Designing a minibinder for a Promicromonospora ankyrin repeat protein

The binder covers a patch of strands, loops and a little helix on its target, an ankyrin repeat protein from Promicromonospora. This surface mixes aromatic rings and prolines with charged side chains.

Target sequence: MEPLHWHASMDRDAYAEPFLARIDAIADAARTGQWRDVIATLDSEPSDGTMFHPNVWRIGGDSGFTSLHQAAWHGASPEVVRELVRRGAWRTLRAADGRDAATIARERGHEELVSELQSPGPARDLQFSVLDGHLMGLIEARVRPALAIKLRYPQAAVVHEAGTIWYPVPGMYGGFLLKAIPEGVKAESWIRVVGGSGQRHVISRNGCQLVEEGFV

The starting design, a helical minibinder of 94 residues: GLDLEAIFAYAYFSFLNFKLDTDEDIIKLLNNLEEEIETYKKVKDKLTEEEKKVFLEDMKSFGENILKVMERDKKDKFIDRWKKLYAEVIELMQ

Computed backbone of the complex, before any changes:
């Protein structure tokens, strides 16, 4: 199964208009509770090679809400929540204000959704907040020599929930392939702008270690 | 080694989502391909057969992605330059 894409840039100017149009359509439908339209759009075959899954948000917006966050906010039926999760909606994803969907549902008084919105944690405490710091540091180190872009950084908890995530950064002509491993996250990256090379890092609670470089 | 085939495949889909629609964008992409070709020519005698294959497949994939962006954005004026560079890559793969 191909990894789900984490759309890294927060700047609308980074994206082609057809991509933005489809993202906006999903966000608009979810914001107004049009769950059939959300599902139908996710199930449509893209003709332009773009991949769609529930984990999209309005680029340039303030909330960072996906359809799952909107379902939690509005108190959508448990069936809607299950259909979004079946299609790969990330339950551990935090919105811009730090809340995941289960927290939103609880605070909005939709207790009937909370169990559907909670993801099982890993068997051991991986200290995801520490891993998130190391992920951010790695991405900054690889990106900032060449690029000044605004990013939504990945979450280790989401990598573990999904198993594998592709994190593309505009201007890299590549990105980060992030994979859950027992001790944390394995990050394989390719960047053409900064040196045209690939790297593999292992991220654990103890740090971020370069373990392999590609080519020469 | 690194799973570069997977990375290149996912980079391709990312190209389709990105705004790369100015003449300057296309010129930068073609310059990058040209530089990669020249680097390969300088270092190829020091590469293993596996390393050569990876380097050449990256150049080929990158060249193909450039063409798709050019077609999307109707950048026909760069086609002769693109053809020259892509032909160099194909020649090196033989």

At the outset, the binder's first helix lies across target Trp166, Leu177 and Trp190, the following loop meets target Tyr15 and Pro170, and the second and third helices reach target Arg192. All structures and binding outcomes here are computed, not measured. Each trial is compared with the reference, meaning the best design so far.

Trial 1. Problem: Suppose the binder has isoleucine in place of Phe62. Is it a poorer binder? Solution: No, it is predicted to be about as good. Phe62, on the third helix, rests against target Arg192, while the smaller isoleucine makes no lasting contact. The ring seems dispensable here, and the reference stays.

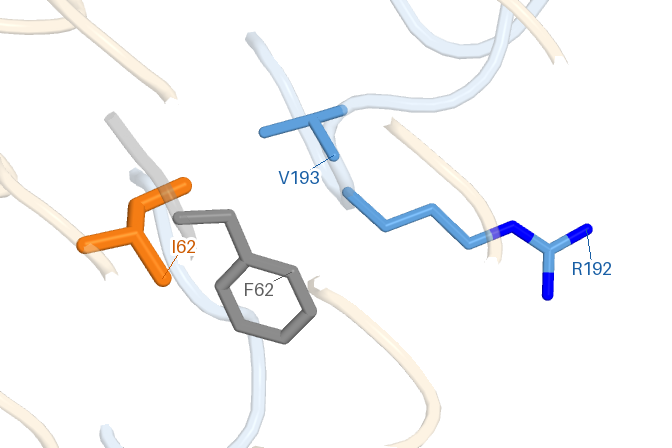
Isoleucine (orange) in place of Phe62 (gray), with target Arg192 and Val193 in blue. Only one of the repeated predictions is pictured each time, with dashes for its possible hydrogen bonds; only those that persist from model to model count as bonds in the text.

Trial 2. Problem: Could histidine in place of Glu36 give a tighter hold? Solution: No, the modelled hold stays similar. The second helix loses its salt bridge to target Arg192, and binder Leu29 leaves target Tyr173. Neither contact appears essential, but the edit gains nothing and is set aside.

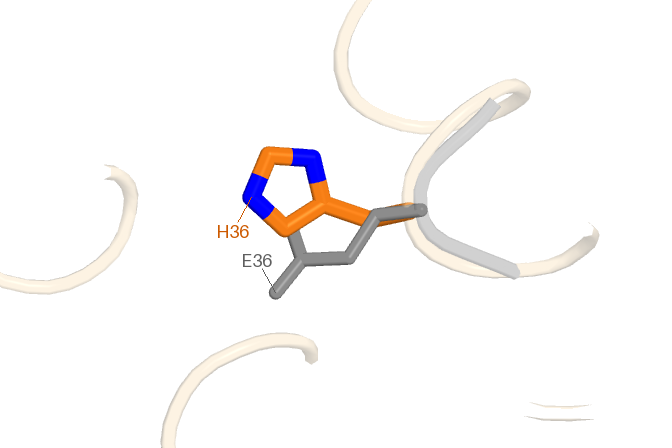
Histidine in place of Glu36, with the old binder overlaid on the new pose and no target residue close enough to draw.

Trial 3. Problem: If tyrosine in place of Arg72 is adopted, is it worth keeping? Solution: Not especially; predicted binding barely changes. Arg72, on the third helix, only grazes target Ala16, and tyrosine finds no regular partner. The binder resettles, with Tyr12 and Phe62 replacing its Leu29 against target Tyr173, to no clear benefit.

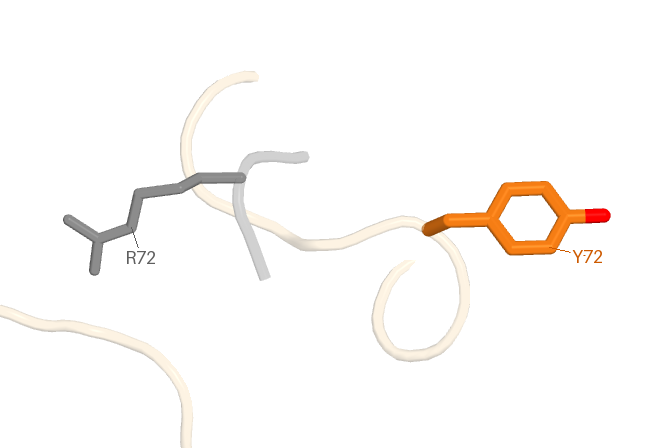
Tyrosine in place of Arg72, with the old binder overlaid on the new pose and no target residue close enough to draw.

Trial 4. Problem: What does methionine in place of Phe8 do to affinity? Solution: It leaves predicted affinity about the same. The first helix gives up a ring lying against target Trp190 for a flexible chain that just brushes target Arg192. That aromatic pairing apparently adds little, and the reference stands.

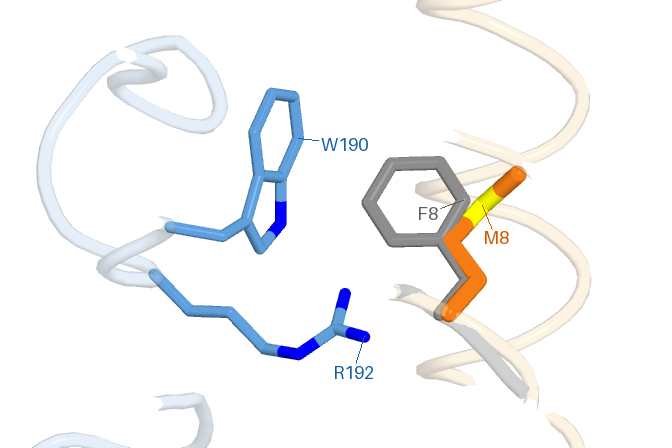
Methionine in place of Phe8, with target Trp190 and Arg192.

Trial 5. Problem: With threonine in place of Leu16, how does the binder compare with the reference? Solution: It is predicted to bind comparably. Leu16, on the first helix, leans on target Gly49, whereas the shorter, more polar threonine only skims target Ala16. This looks like a tolerant edge position, and leucine stays.

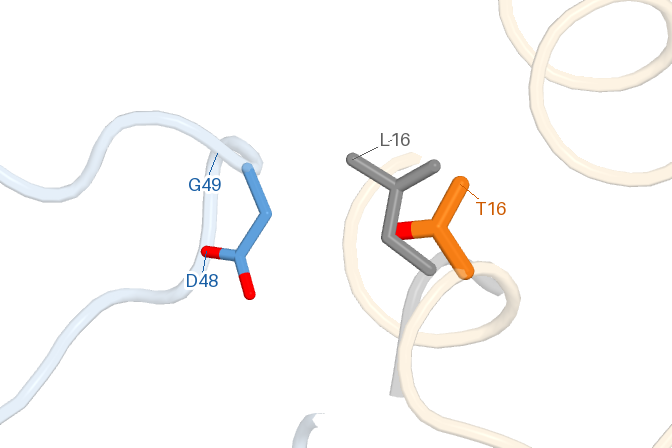
Threonine in place of Leu16, with target Asp48 and Gly49.

Trial 6. Problem: Suppose isoleucine stands in place of Phe18. Does the binder become poorer? Solution: No, its computed binding is much as before. From the loop after the first helix, Phe18 touches target Tyr15, Pro168, Val169 and Pro170. Isoleucine keeps only Pro170, and binder Glu36 loses its bridge to target Arg192. The contacts do not explain why this costs so little. The reference is unchanged.

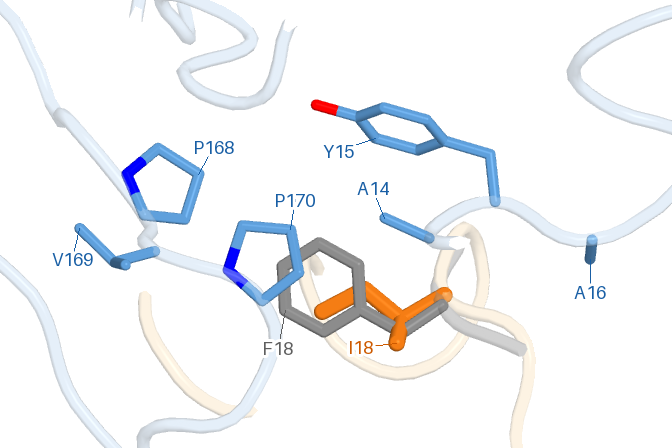
Isoleucine in place of Phe18, with target Tyr15, Pro168, Val169 and Pro170.

Trial 7. Problem: Could tyrosine in place of Phe18 tighten the hold? Solution: Yes, the predicted hold is tighter, and this design becomes the reference. Tyrosine stays against target Tyr15 and Pro170 as the binder moves, although contact with target Pro168 and Val169 lapses, as does binder Glu36's salt bridge. Aromatic rings sit well on proline, and the hydroxyl may suit a partly exposed site, but no new hydrogen bond accounts for the gain.

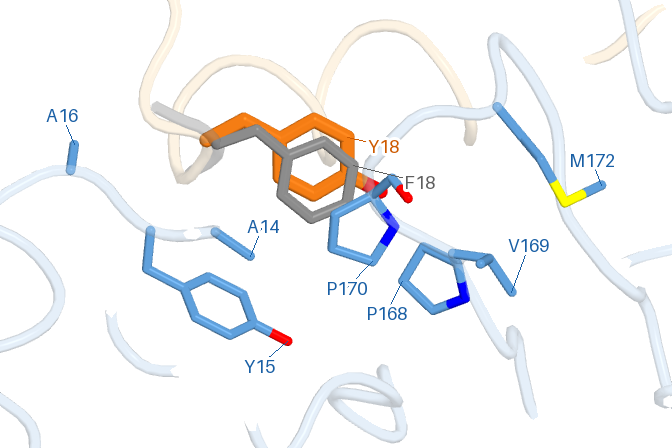
Tyrosine in place of Phe18, with target Tyr15, Pro168, Val169 and Pro170.

Trial 8. Problem: Is tryptophan in place of Leu4 worth keeping? Solution: Not especially; modelled binding hardly moves. In the reference, Leu4, early in the first helix, only brushes target Val216. Tryptophan reaches target Trp190, and the repositioned binder brings its N-terminus against target Gly198 and Arg200. More contact does not always mean a better design.

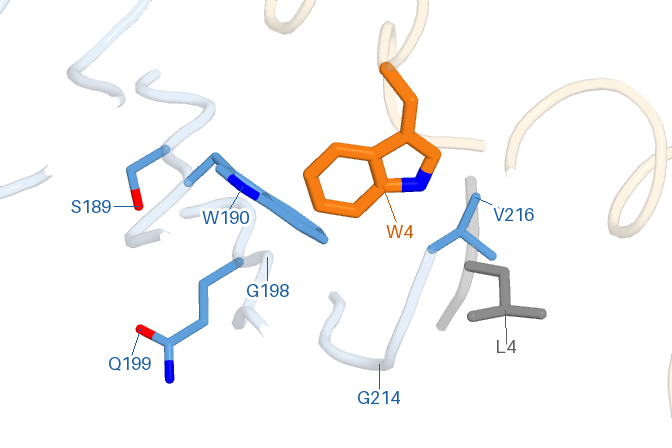
Tryptophan in place of Leu4, with the old binder overlaid on the new pose, beside target Trp190, Gly198 and Val216.

Trial 9. Problem: What does phenylalanine in place of Lys19 do to affinity? Solution: It lowers predicted affinity sharply, so lysine stays. This loop lysine lies against target Tyr15 and forms a backbone-to-backbone hydrogen bond with target Ala14. With phenylalanine, the binder cannot be placed reliably, so any reason is tentative. A rigid, hydrophobic ring may fit poorly where a flexible, positive chain sits near target Asp13.

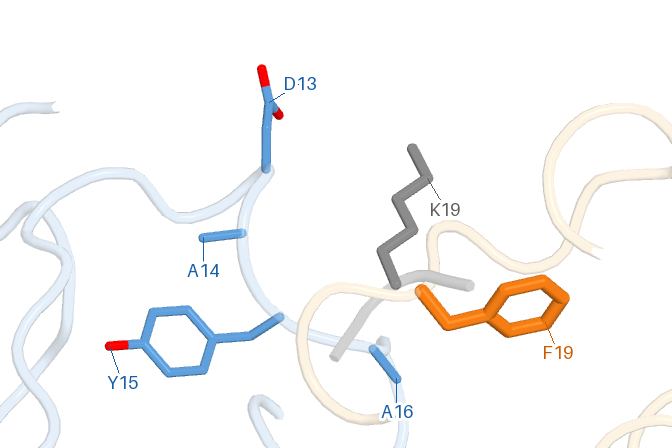
Phenylalanine in place of Lys19, with target Asp13, Ala14 and Tyr15.

Trial 10. Problem: With aspartate in place of Phe8, how does the binder compare? Solution: It is predicted to bind worse than the reference, and the edit is dropped. Neither residue has a persistent target contact here. The binder moves, its Tyr10 leaving target Glu2 and Pro3 and its Ser14 losing a hydrogen bond to target Trp166. A new salt bridge from binder Glu5 to target Lys179 does not compensate. Since methionine is tolerated in trial 4, the trouble may be charge beside a largely hydrophobic surface.

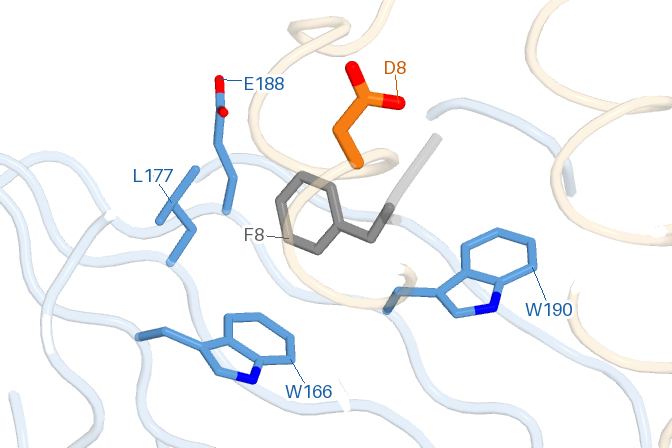
Aspartate in place of Phe8, with target Trp166, Leu177, Glu188 and Trp190.

Trial 11. Problem: Suppose the binder carries phenylalanine in place of Leu4. Is it poorer for it? Solution: No, it is expected to be about as good. A glancing touch on target Val216 becomes fuller, and binder Phe8 meets target Val194. As with tryptophan, extra bulk brings no evident advantage, so leucine remains.

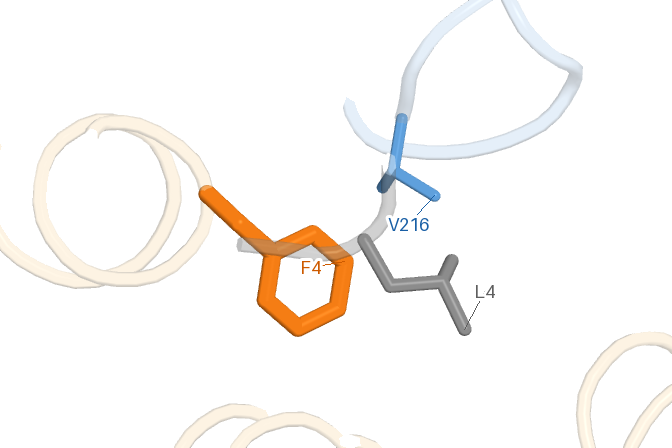
Phenylalanine in place of Leu4, with the old binder overlaid on the new pose, beside target Val216.

Trial 12. Problem: Could methionine in place of Tyr18 give a tighter hold? Solution: No, the predicted hold is looser, and tyrosine stays. Methionine keeps target Pro170 but loses target Tyr15, while the binder's N-terminus settles onto target Gly198 and Arg200. Isoleucine also loses Tyr15 yet matches phenylalanine, so that contact alone is an unlikely explanation. Tyrosine's combination of ring and hydroxyl may be what counts.

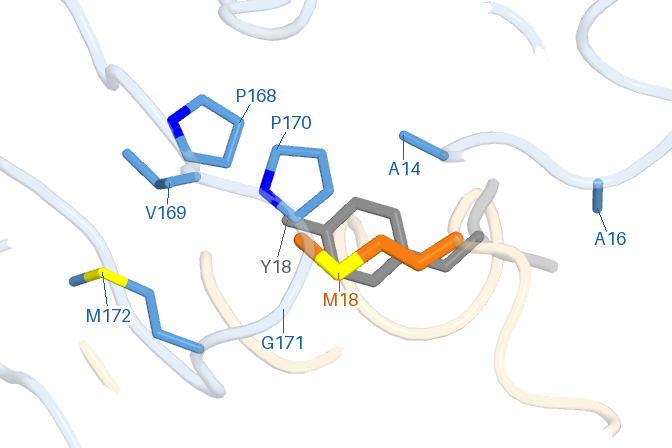
Methionine in place of Tyr18, with target Pro168, Val169 and Pro170.

Trial 13. Problem: If asparagine in place of Tyr12 is adopted, is it worth keeping? Solution: Yes, predicted binding improves, making this the reference. Tyr12, on the first helix, has no consistent partner, whereas asparagine hydrogen-bonds to target Arg192. Its short amide plausibly puts an acceptor where the arginine can use it. The binder also shifts, bringing its N-terminus to target Gly198 and Arg200, so the new bond may not act alone.

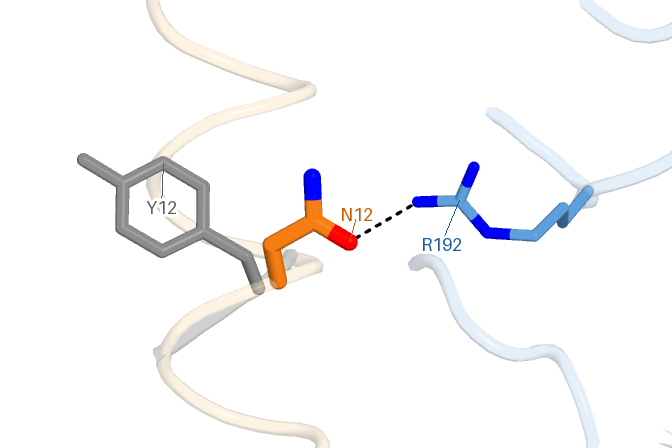
Asparagine in place of Tyr12, with target Arg192.

Trial 14. Problem: What does glutamate in place of Asn12 do to affinity? Solution: It lowers computed affinity, so asparagine stays. The hydrogen bond to target Arg192 disappears, and no salt bridge replaces it despite the opposite charges. The longer side chain may be badly aimed, suggesting that geometry matters more than charge here.

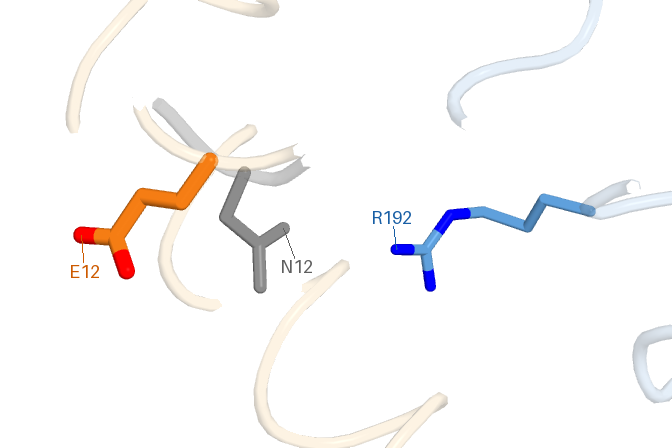
Glutamate in place of Asn12, with target Arg192.

Trial 15. Problem: With valine in place of Asn17, how does the binder compare with the reference? Solution: It is predicted to bind worse, and the edit is discarded. Both residues make a backbone hydrogen bond with target Ala16 and touch target Phe19. Valine trades target Met51 for Tyr15 and Thr50, while binder Phe13 leaves target Met51 and binder Leu4 leaves target Phe215. A side chain branched so near the backbone may suit the end of the first helix less well than asparagine.

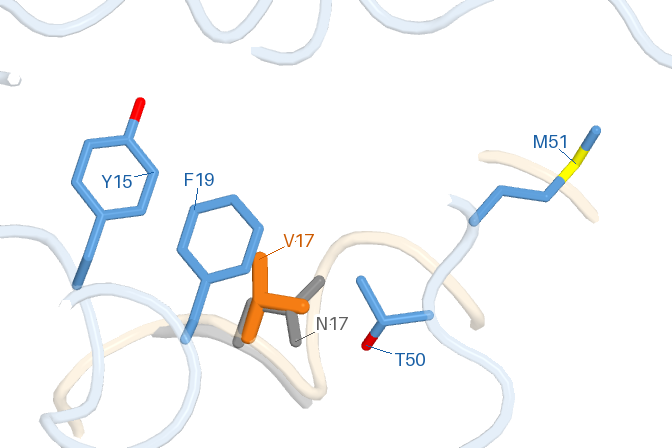
Valine in place of Asn17, with target Tyr15, Phe19, Thr50 and Met51.

Trial 16. Problem: Suppose the binder has both glutamate in place of Phe13 and alanine in place of Asn32. Is it a poorer binder? Solution: No, it is predicted to be better, and both edits join the reference. On the first helix, Phe13 lies against target His5, Ser47 and Met51; glutamate instead sits near the like charge of target Glu2. On the second, Asn32 grazes target Tyr173 and Arg192, and alanine grazes target Val193. These local changes do not explain the gain. Alanine's preference for helices may help, as may new contacts from binder Asp3 to target Glu188 and binder Ala11 to target Trp190, but neither edit can be credited alone.

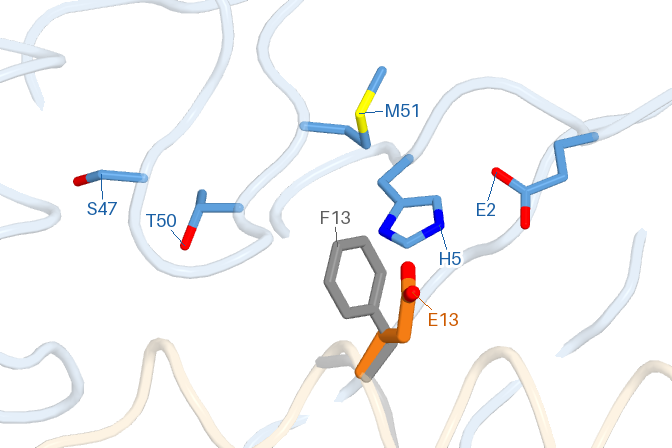
Glutamate in place of Phe13, with target Glu2, His5, Ser47 and Met51.

Trial 17. Problem: Could serine in place of Asp58 tighten the hold? Solution: No, the predicted hold is far looser, and aspartate stays. Asp58, on the third helix, forms a salt bridge with target Arg192, while the short, neutral serine engages nothing consistently. The binder shifts, and its N-terminus leaves target Gly198, Gln199 and Arg200. The bridge probably helps set the position of the whole binder.

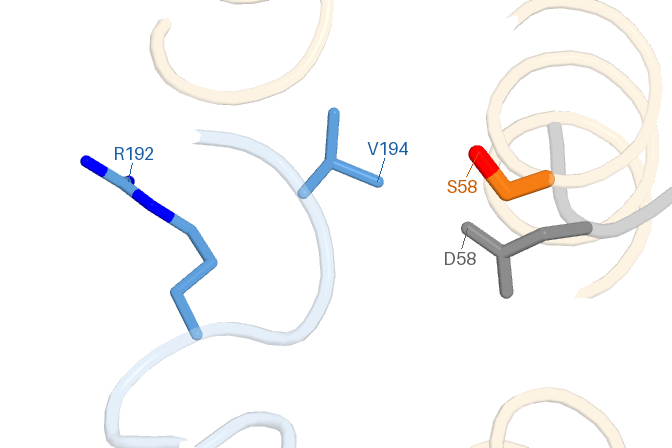
Serine in place of Asp58, with target Arg192 and Val194.

The best design is that of trial 16, predicted to bind far better than the start. It carries asparagine in place of Tyr12, glutamate in place of Phe13, tyrosine in place of Phe18 and alanine in place of Asn32.

Final sequence: GLDLEAIFAYANESFLNYKLDTDEDIIKLLNALEEEIETYKKVKDKLTEEEKKVFLEDMKSFGENILKVMERDKKDKFIDRWKKLYAEVIELMQ

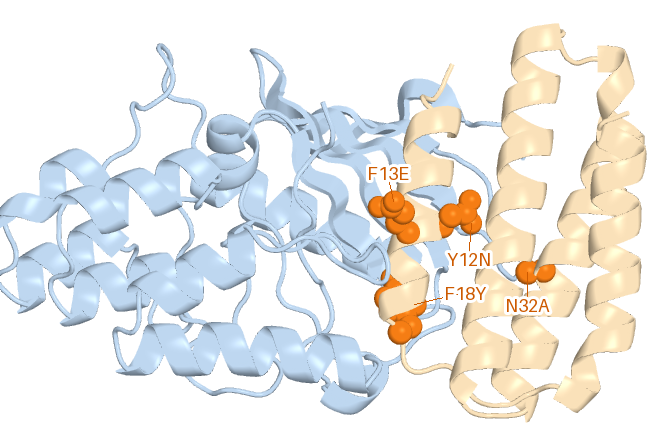
The final complex, with the target pale blue, the binder pale orange and side chains that differ from the start as orange spheres.

What does this target want from a binder? The predictions favor well-placed polar partners for target Arg192: aspartate at binder position 58 and asparagine at 12. The binder's Glu36 and Phe62 also meet that arginine, but each seems replaceable in the starting design. Where the first helix runs into its loop, the predictions favor Asn17 and Lys19, whose backbones pair with target Ala16 and Ala14, flanking Tyr18 against target Tyr15, Pro170 and Tyr173. Binder Glu13 and Ala32 are supported only as a pair.

The binder's Ile7, Tyr10 and Ala11 cover the hydrophobic surface of target Trp166, Leu177 and Trp190, and its Ser14 hydrogen-bonds to Trp166, though no trial tests these positions. Nearby, a nonpolar side chain suits binder position 8, and leucine suffices at 4. The predictions advise against aspartate at 8, glutamate at 12, valine at 17 and methionine at 18, and most strongly against phenylalanine at 19 and serine at 58.